Fitting a nanobody to an acidic helical surface

How does a binder grip a surface where greasy side chains lie among carboxylates? It must cover the former without leaving the latter stranded from water and polar partners. That is the problem at this helical site on a stress-response A/B barrel domain-containing protein from the Bacteroidota/Chlorobiota group. All structures and binding effects here are computed predictions, not measurements.

Target: MKIRYLLFLGVIFLSACQSPQQEPAPSDAEATVGLLQHNVYFYLNEDVTEDQIADFEAGLEKLMSIEEIHSYQLGVPGSTEEREVTDHSFGYSIFSWFKTMEDYEIYAEHPTHLEFIDEYSSLWADVKVYDSEVISASE

Starting nanobody: QVQLQESGGGLVQAGGSLRLSCVASGRDFSDDVMVWFRQAPGKERKFVAAIGNVGIYYAESVKGRFTISRDNAKNTVHLQMNSLKPEDTAVYYCHSFDYSTYTHYWGKGTQVTVSS

Predicted starting complex, target first:
């Protein structure tokens, strides 16, 4: 009488396991959605020396060691074509991501960050900061 | 005009205590990160302690001996320094970091000398 019904429940259960599954584990790019992206461009003074640049780079590595930084990328101006909307005049860029505003606030107050500013702020003529909430990402 | 004025420095024997004060004026400092730095002769300036919106921070060399505090109603930050050592001898600077403008302000410093 009802054996067929029980087999259909088993099939239905297997079909549910085959639904487009997933909630896939987020890719690294998808894991950044909702994070604060903190993008910094340093414009160095024209008179900085090679030794001062080497010290500054060591300072950037120390700055990026702050645990509250989720991830970061350190860069230099890219070799793209010169255009009116393109700014290649910065020396270094740091793109960093923070999981929460609290993590960002701890970073901003962090002794390593305060020492970085104290030690190196005389080397730059300007700093531009662009803060974005990540709303979409791809691989 | 923004000003930071340190006071409370002086000569003290090892094991003694001093209390530094920094009075800030010219704007509201309640949202700033208030910082103590120190500079020994011939050395780089070093972080000592900070008090911000989310935390209180100490250099490892002063943890357990120094306490930072602030009174926002008086725009004042304090550094209570206990169990002082000759290594603590330095000019101590009050520093304010205005988080909203990324602007820094420095005091002129106060000398602390710890004799053995």
């Amino acid at each position: 009488m009802k054996i067929r019904y029980l087999l259909f429940l088993g099939v239905i259960f297997l079909s549910a396991c085959q639904s487009p599954q997933q909630e896939p584990a987020p890719s690294d790019a998808e894991a950044t959605v909702g994070l604060l992206q903190h993008n910094v461009y340093f414009y160095l003074n024209e008179d900085v020396t090679e030794d001062q640049i080497a010290d500054f780079e060591a300072g950037l590595e120390k700055l990026m060691s702050i645990e509250e930084i989720h991830s970061y990328q350190l860069g230099v101006p890219g070799s793209t074509e010169e255009r009116e909307v393109t700014d290649h005049s910065f020396g270094y860029s740091i793109f960093s991501w923070f999981k929460t505003m609290e993590d960002y606030e701890i970073y901003a107050e962090h002794p390593t960050h305060l020492e970085f500013i104290d030690e190196y702020s005389s080397l730059w003529a300007d700093v531009k900061v662009y803060d974005s909430e990540v709303i979409s990402a791809s691989e | 005009q923004v000003q930071l004025q340190e006071s409370g420095g002086g000569l003290v024997q090892a094991g003694g205590s001093l209390r530094l004060s920094c009075v800030a004026s010219g704007r509201d400092f309640s949202d700033d990160v208030m910082v103590w730095f120190r500079q020994a002769p011939g050395k780089e300036r070093k972080f000592v302690a900070a008090i911000g919106n989310v935390g209180i921070y100490y250099a490892e060399s002063v943890k357990g001996r120094f306490t930072i505090s602030r009174d926002n109603a008086k725009n004042t930050v304090h550094l209570q320094m206990n169990s002082l050592k000759p290594e603590d001898t330095a000019v101590y600077y009050c520093h304010s970091f205005d988080y909203s403008t990324y602007t820094h302000y420095w005091g002129k410093g106060t000398q602390v000398t710890v004799s053995s």

Residues are numbered sequentially along each chain, not by an antibody scheme. Each mutant is built on and compared with the incumbent, the best design so far.

How should the D98N mutant rank against the starting design in predicted binding? Above it, so it becomes the incumbent. Neither Asp98 nor Asn98, in CDR3, touches the target steadily, so contacts do not explain the gain. Removing a negative charge near an acidic surface may help.

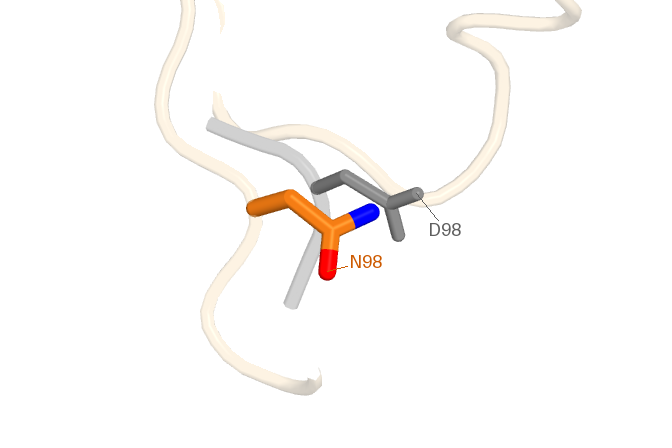
D98N, with no target residue close enough to draw; close-ups show the old side chain in gray, the new in orange and target residues in blue. These views use one predicted model apiece and draw its polar contacts as dashes; a bond that most other predictions lack is treated as absent in the text.

What happens to predicted affinity when Y99R is introduced? It falls sharply. Tyr99 in CDR3 hydrogen-bonds to the target's His38 and lies against its Tyr104, Ala108 and His113. Arginine keeps only Ala108 and adds a salt bridge to Glu105. A long, charged side chain seems ill suited to this spot, even with an acid to pair with.

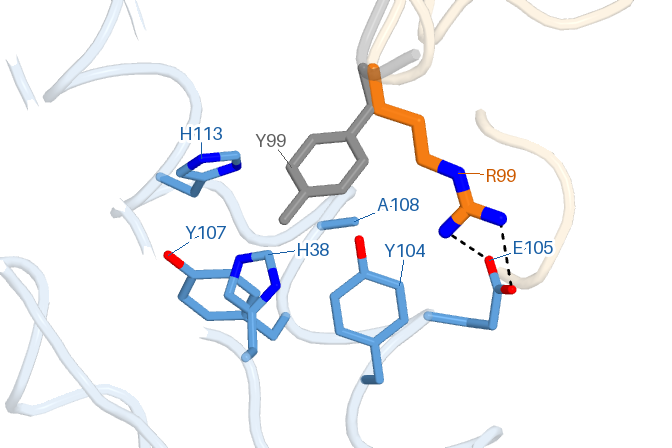
Y99R with target His38, Tyr104, Glu105, Ala108 and His113.

Does S100R/H104Q improve modelled recognition of the target? Yes, and both CDR3 mutations are kept. Arg100 grazes the target's Glu105, where serine had no steady partner. Gln104 retains histidine's hydrogen bond to target Ser121 but leaves Ile117. The binder's Tyr99 also loses His38 and His113, and its Tyr102 loses Trp124. Added positive charge may outweigh these losses, but neither mutation can be credited alone.

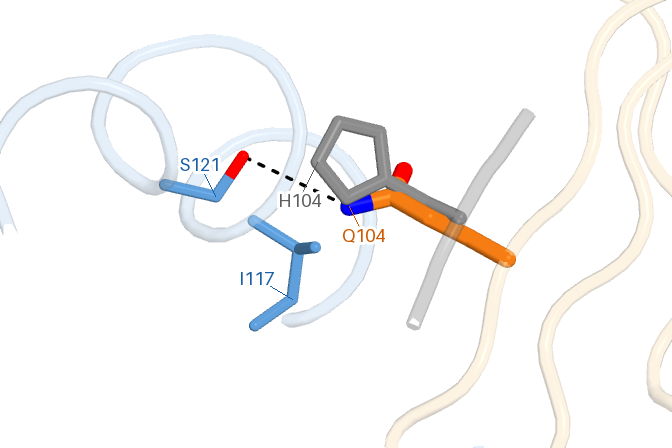
H104Q with target Ile117 and Ser121.

Does the Q104Y mutant gain or lose predicted affinity? Neither to any clear degree, so glutamine stays. Tyrosine trades the hydrogen bond to target Ser121 for one to Trp124 and rests against Ile117 and Ser121. The extra contact brings no evident benefit.

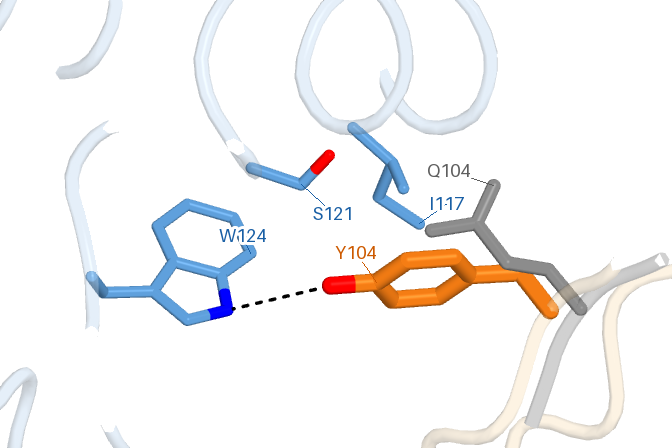
Q104Y with target Ile117, Ser121 and Trp124.

How does G52L/Y102E fare against the incumbent in the model? Far worse. In the incumbent, Gly52 of CDR2 just brushes the target's Glu109, and Tyr102 of CDR3 leans on Ile117. The mutant cannot be placed reliably on the target, so its contacts are unknown and the cause could be either mutation.

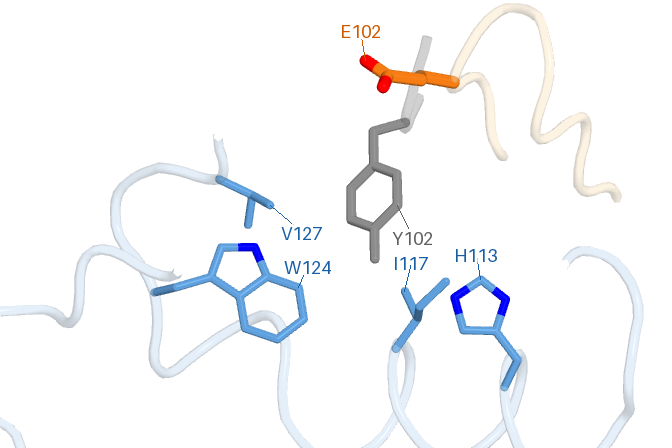
Y102E with target His113, Ile117, Trp124 and Val127.

In which direction does F97L push predicted binding? Downward. Phe97 in CDR3 spans the target's His113, Leu114 and Ile117, whereas leucine reaches only Ile117. Both are hydrophobic, so the breadth of the ring is probably what this patch needs.

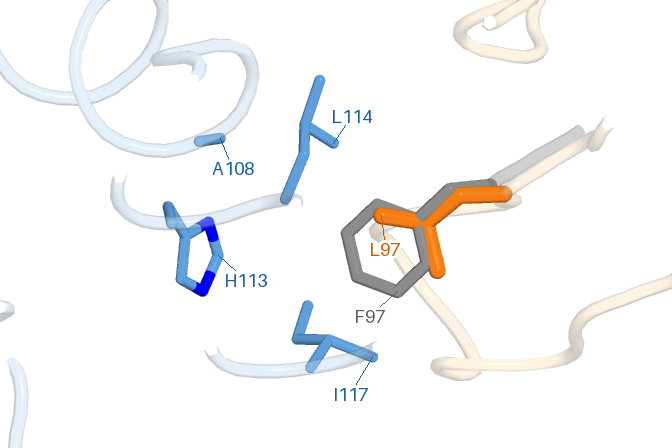
F97L with target Ala108, His113, Leu114 and Ile117.

Where should V35M rank in predicted binding? Far below the incumbent. Methionine at this CDR1 position touches the target's Leu114 just as valine does, but the framework's Phe37 loses both Leu114 and Asp118. The longer side chain may wedge the surfaces apart. The binder's Glu44 also moves away from the like-charged Glu119, without rescuing the design.

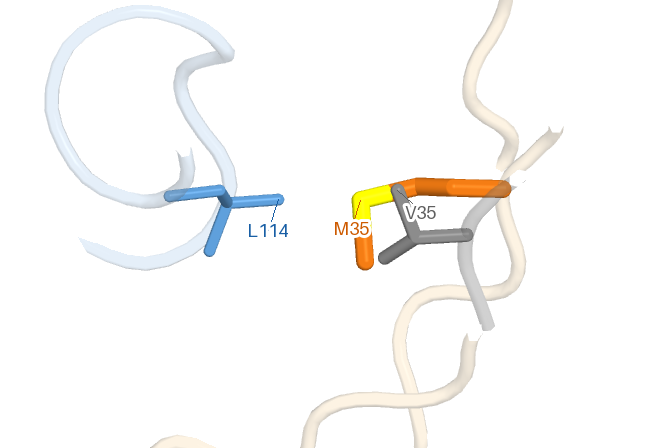
V35M with target Leu114.

What happens to computed affinity with N53K? It holds about steady, and the incumbent stands. This CDR2 residue makes a backbone hydrogen bond to the target's Glu109 with either side chain, and the binder's Tyr102 regains Trp124. Lysine finds no salt bridge, which suggests that positive charge does not help just anywhere.

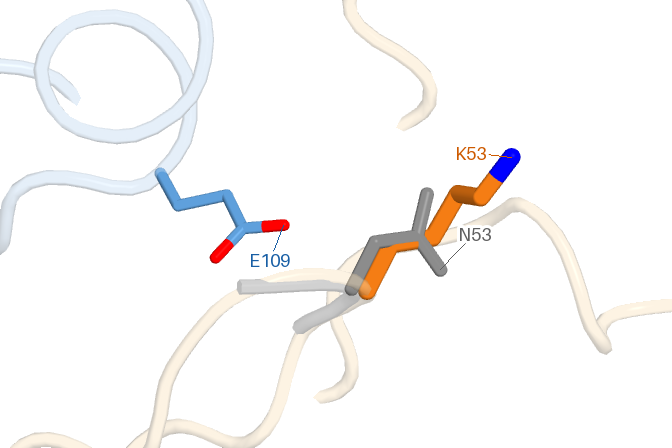
N53K with target Glu109.

Does G52L/Y57L confer better predicted recognition? No, it is much worse, with no trustworthy bound arrangement. The mutations replace Gly52, beside the target's Glu109, and CDR2's Tyr57, which hydrogen-bonds to Glu109 and covers it and Pro111. Leucine cannot make that side-chain bond. G52L is common to both mutants that cannot be placed, hinting at crowding, though it is never tested alone.

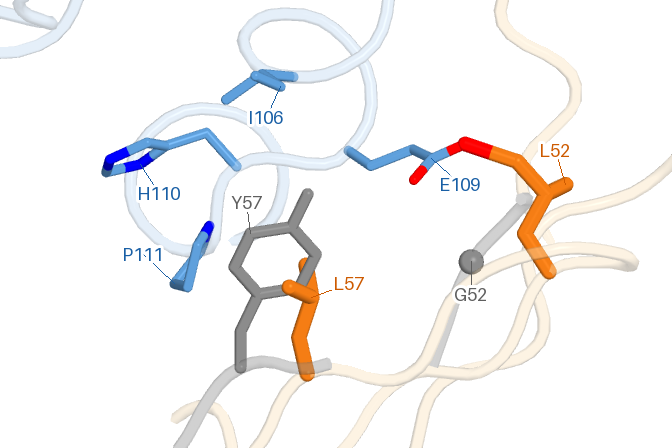
G52L/Y57L with target Ile106, Glu109, His110 and Pro111.

Is V54L/Y99W expected to gain or lose affinity? It loses. Leu54 in CDR2 keeps valine's contacts with target Glu105 and Ile106 and its backbone bond to Glu109, and now presses on Glu109 too. Trp99 extends from Ala108 to the target's Tyr104 and Glu105. Meanwhile the framework's Phe47 loses Leu114, so the added bulk, from either mutation, may shift the binder off that residue.

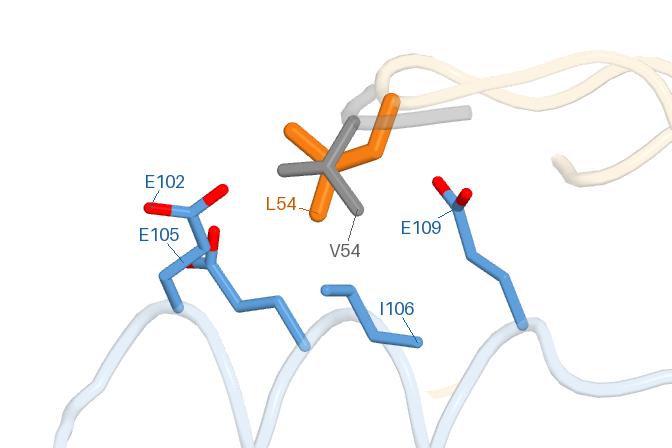
V54L with target Glu102, Glu105, Ile106 and Glu109.

How does A50M/Y57H fare in the prediction? Worse than the incumbent. Met50 in CDR2 reaches the target's Glu109 and Leu114, where alanine only skims Leu114. His57 keeps Pro111 but gives up tyrosine's hydrogen bond and packing with Glu109. The binder's Asn53 gains a bond to Glu109, while Gly55 loses its own and Phe47 loses Leu114. Disturbing the grip on Glu109 is a plausible cost, though the mutations cannot be separated.

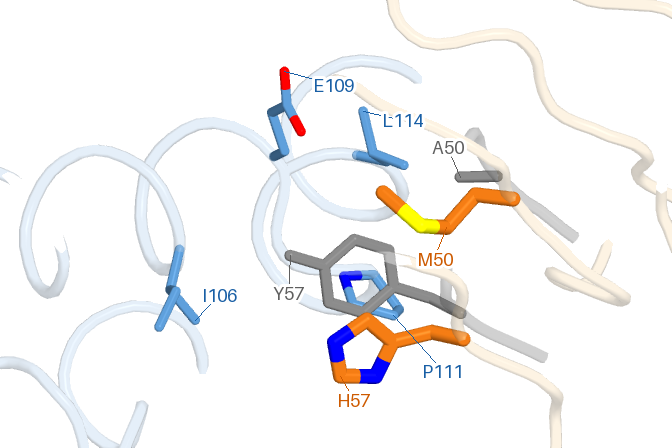
A50M/Y57H with target Ile106, Glu109, Pro111 and Leu114.

Which way does Y99T move computed binding? Hardly at all, so tyrosine stays. In this incumbent Tyr99 rests only on the target's Ala108, as does threonine. The binder's Val33 loses Leu114 and its Gln104 loses Ser121 without clear penalty. The ring now appears dispensable, so arginine's earlier trouble may have come from its own charge or length.

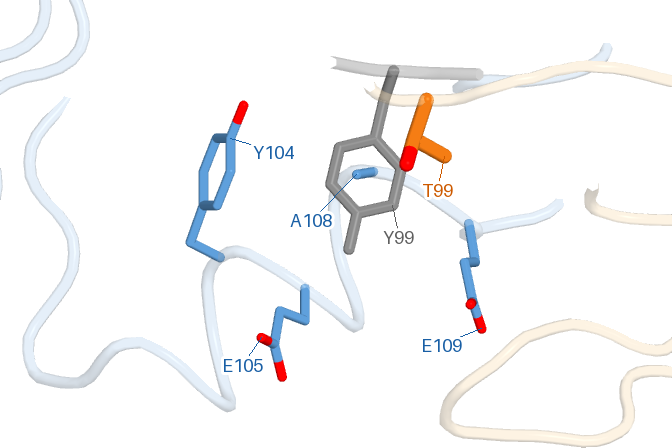
Y99T with target Tyr104, Glu105, Ala108 and Glu109.

How should V35P rank in modelled binding? About level with the incumbent, which is retained. Proline touches the target's Leu114 as valine does and leaves the other contacts intact. Set beside methionine, this suggests that position 35 needs a compact side chain.

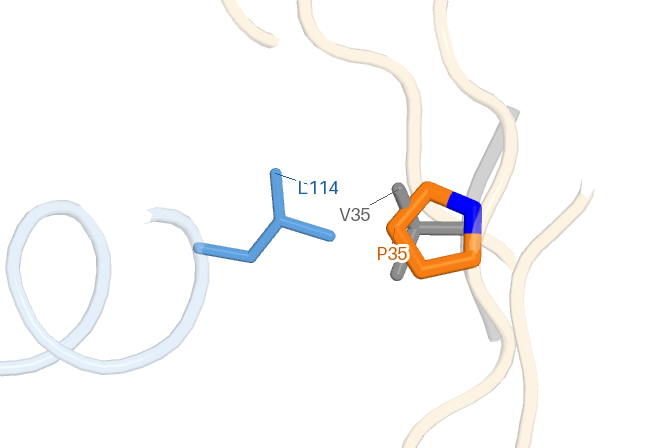
V35P with target Leu114.

What does G52P do to predicted affinity? It leaves it roughly unchanged, and glycine stays. Proline sits more fully against the target's Glu109. The binder's Asn53, Tyr57 and Tyr99 gain contacts with Glu109, His110 and Glu105 respectively, while Val35 and Phe47 lose Leu114 and Phe37 loses Asp118. Gains at one end of the site seem to offset losses at the other.

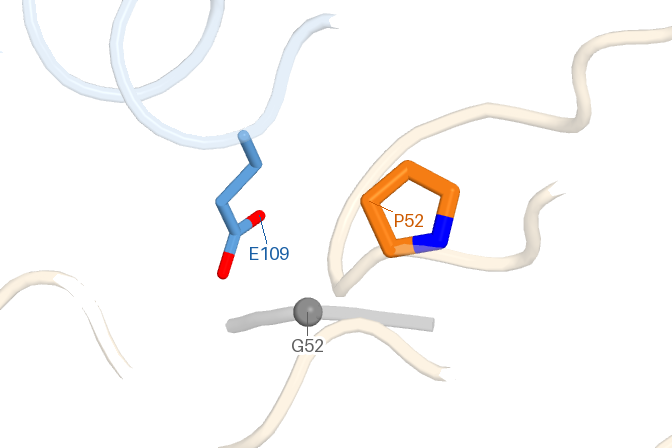
G52P with target Glu109.

Does Y102D improve computed recognition? Yes, and it is kept. Tyr102 leans on the target's Ile117, whereas aspartate has no steady partner. The binder's Tyr99 gains Glu105, while Val33 loses Leu114 and Gln104 loses Ser121. These contacts do not explain the gain, and neither does overall charge. The result does make G52L the likelier culprit in G52L/Y102E.

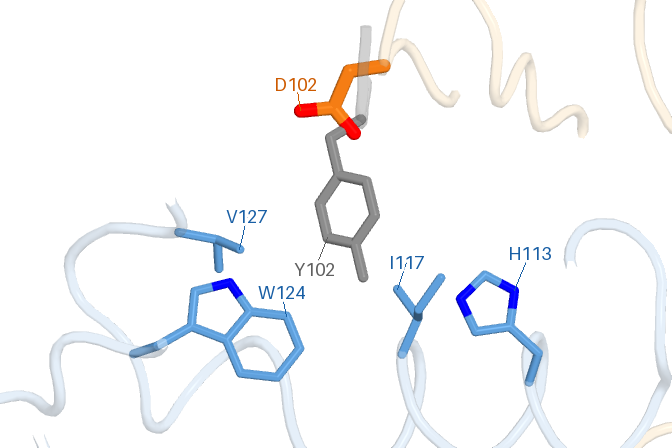
Y102D with target His113, Ile117, Trp124 and Val127.

The best design overall is D98N/S100R/Y102D/H104Q, predicted to bind far better than the start. In its confidently modelled interface, Arg100 forms a salt bridge with the target's Glu105.

Final nanobody: QVQLQESGGGLVQAGGSLRLSCVASGRDFSDDVMVWFRQAPGKERKFVAAIGNVGIYYAESVKGRFTISRDNAKNTVHLQMNSLKPEDTAVYYCHSFNYRTDTQYWGKGTQVTVSS

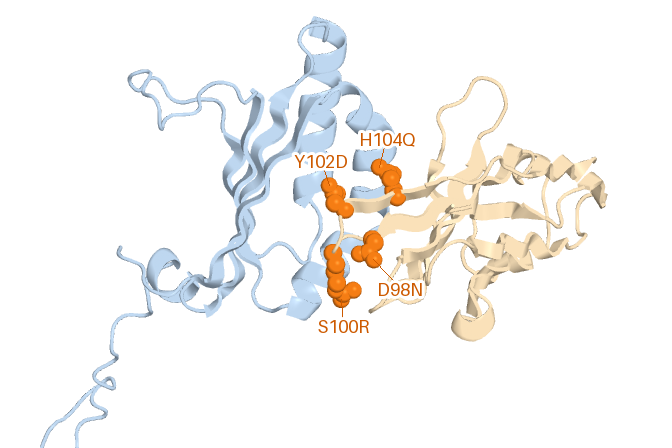
The final complex, with the target pale blue, the binder pale orange and side chains that differ from the start as orange spheres.

What, then, does this target want? The predictions favor covering its Leu114 and Ile117 with a broad ring at binder position 97, supported at Leu114 by Phe37, Phe47 and a compact residue at 35. They favor holding its Glu109 with the backbone of binder residues 53 to 55 and the side chain of Tyr57. The best design also pairs Arg45 with target Asp118 and Arg100 with Glu105, though neither bridge is tested alone.

All the retained mutations lie in CDR3, where the predictions favor polar residues at 98, 100, 102 and 104, and accept tyrosine or threonine at 99. They argue against methionine at 35, leucine at 97 and arginine at 99. Less certainly, because those mutations come in pairs, they warn against leucine at 52, replacing Tyr57, and extra bulk at 50, 54 or 99.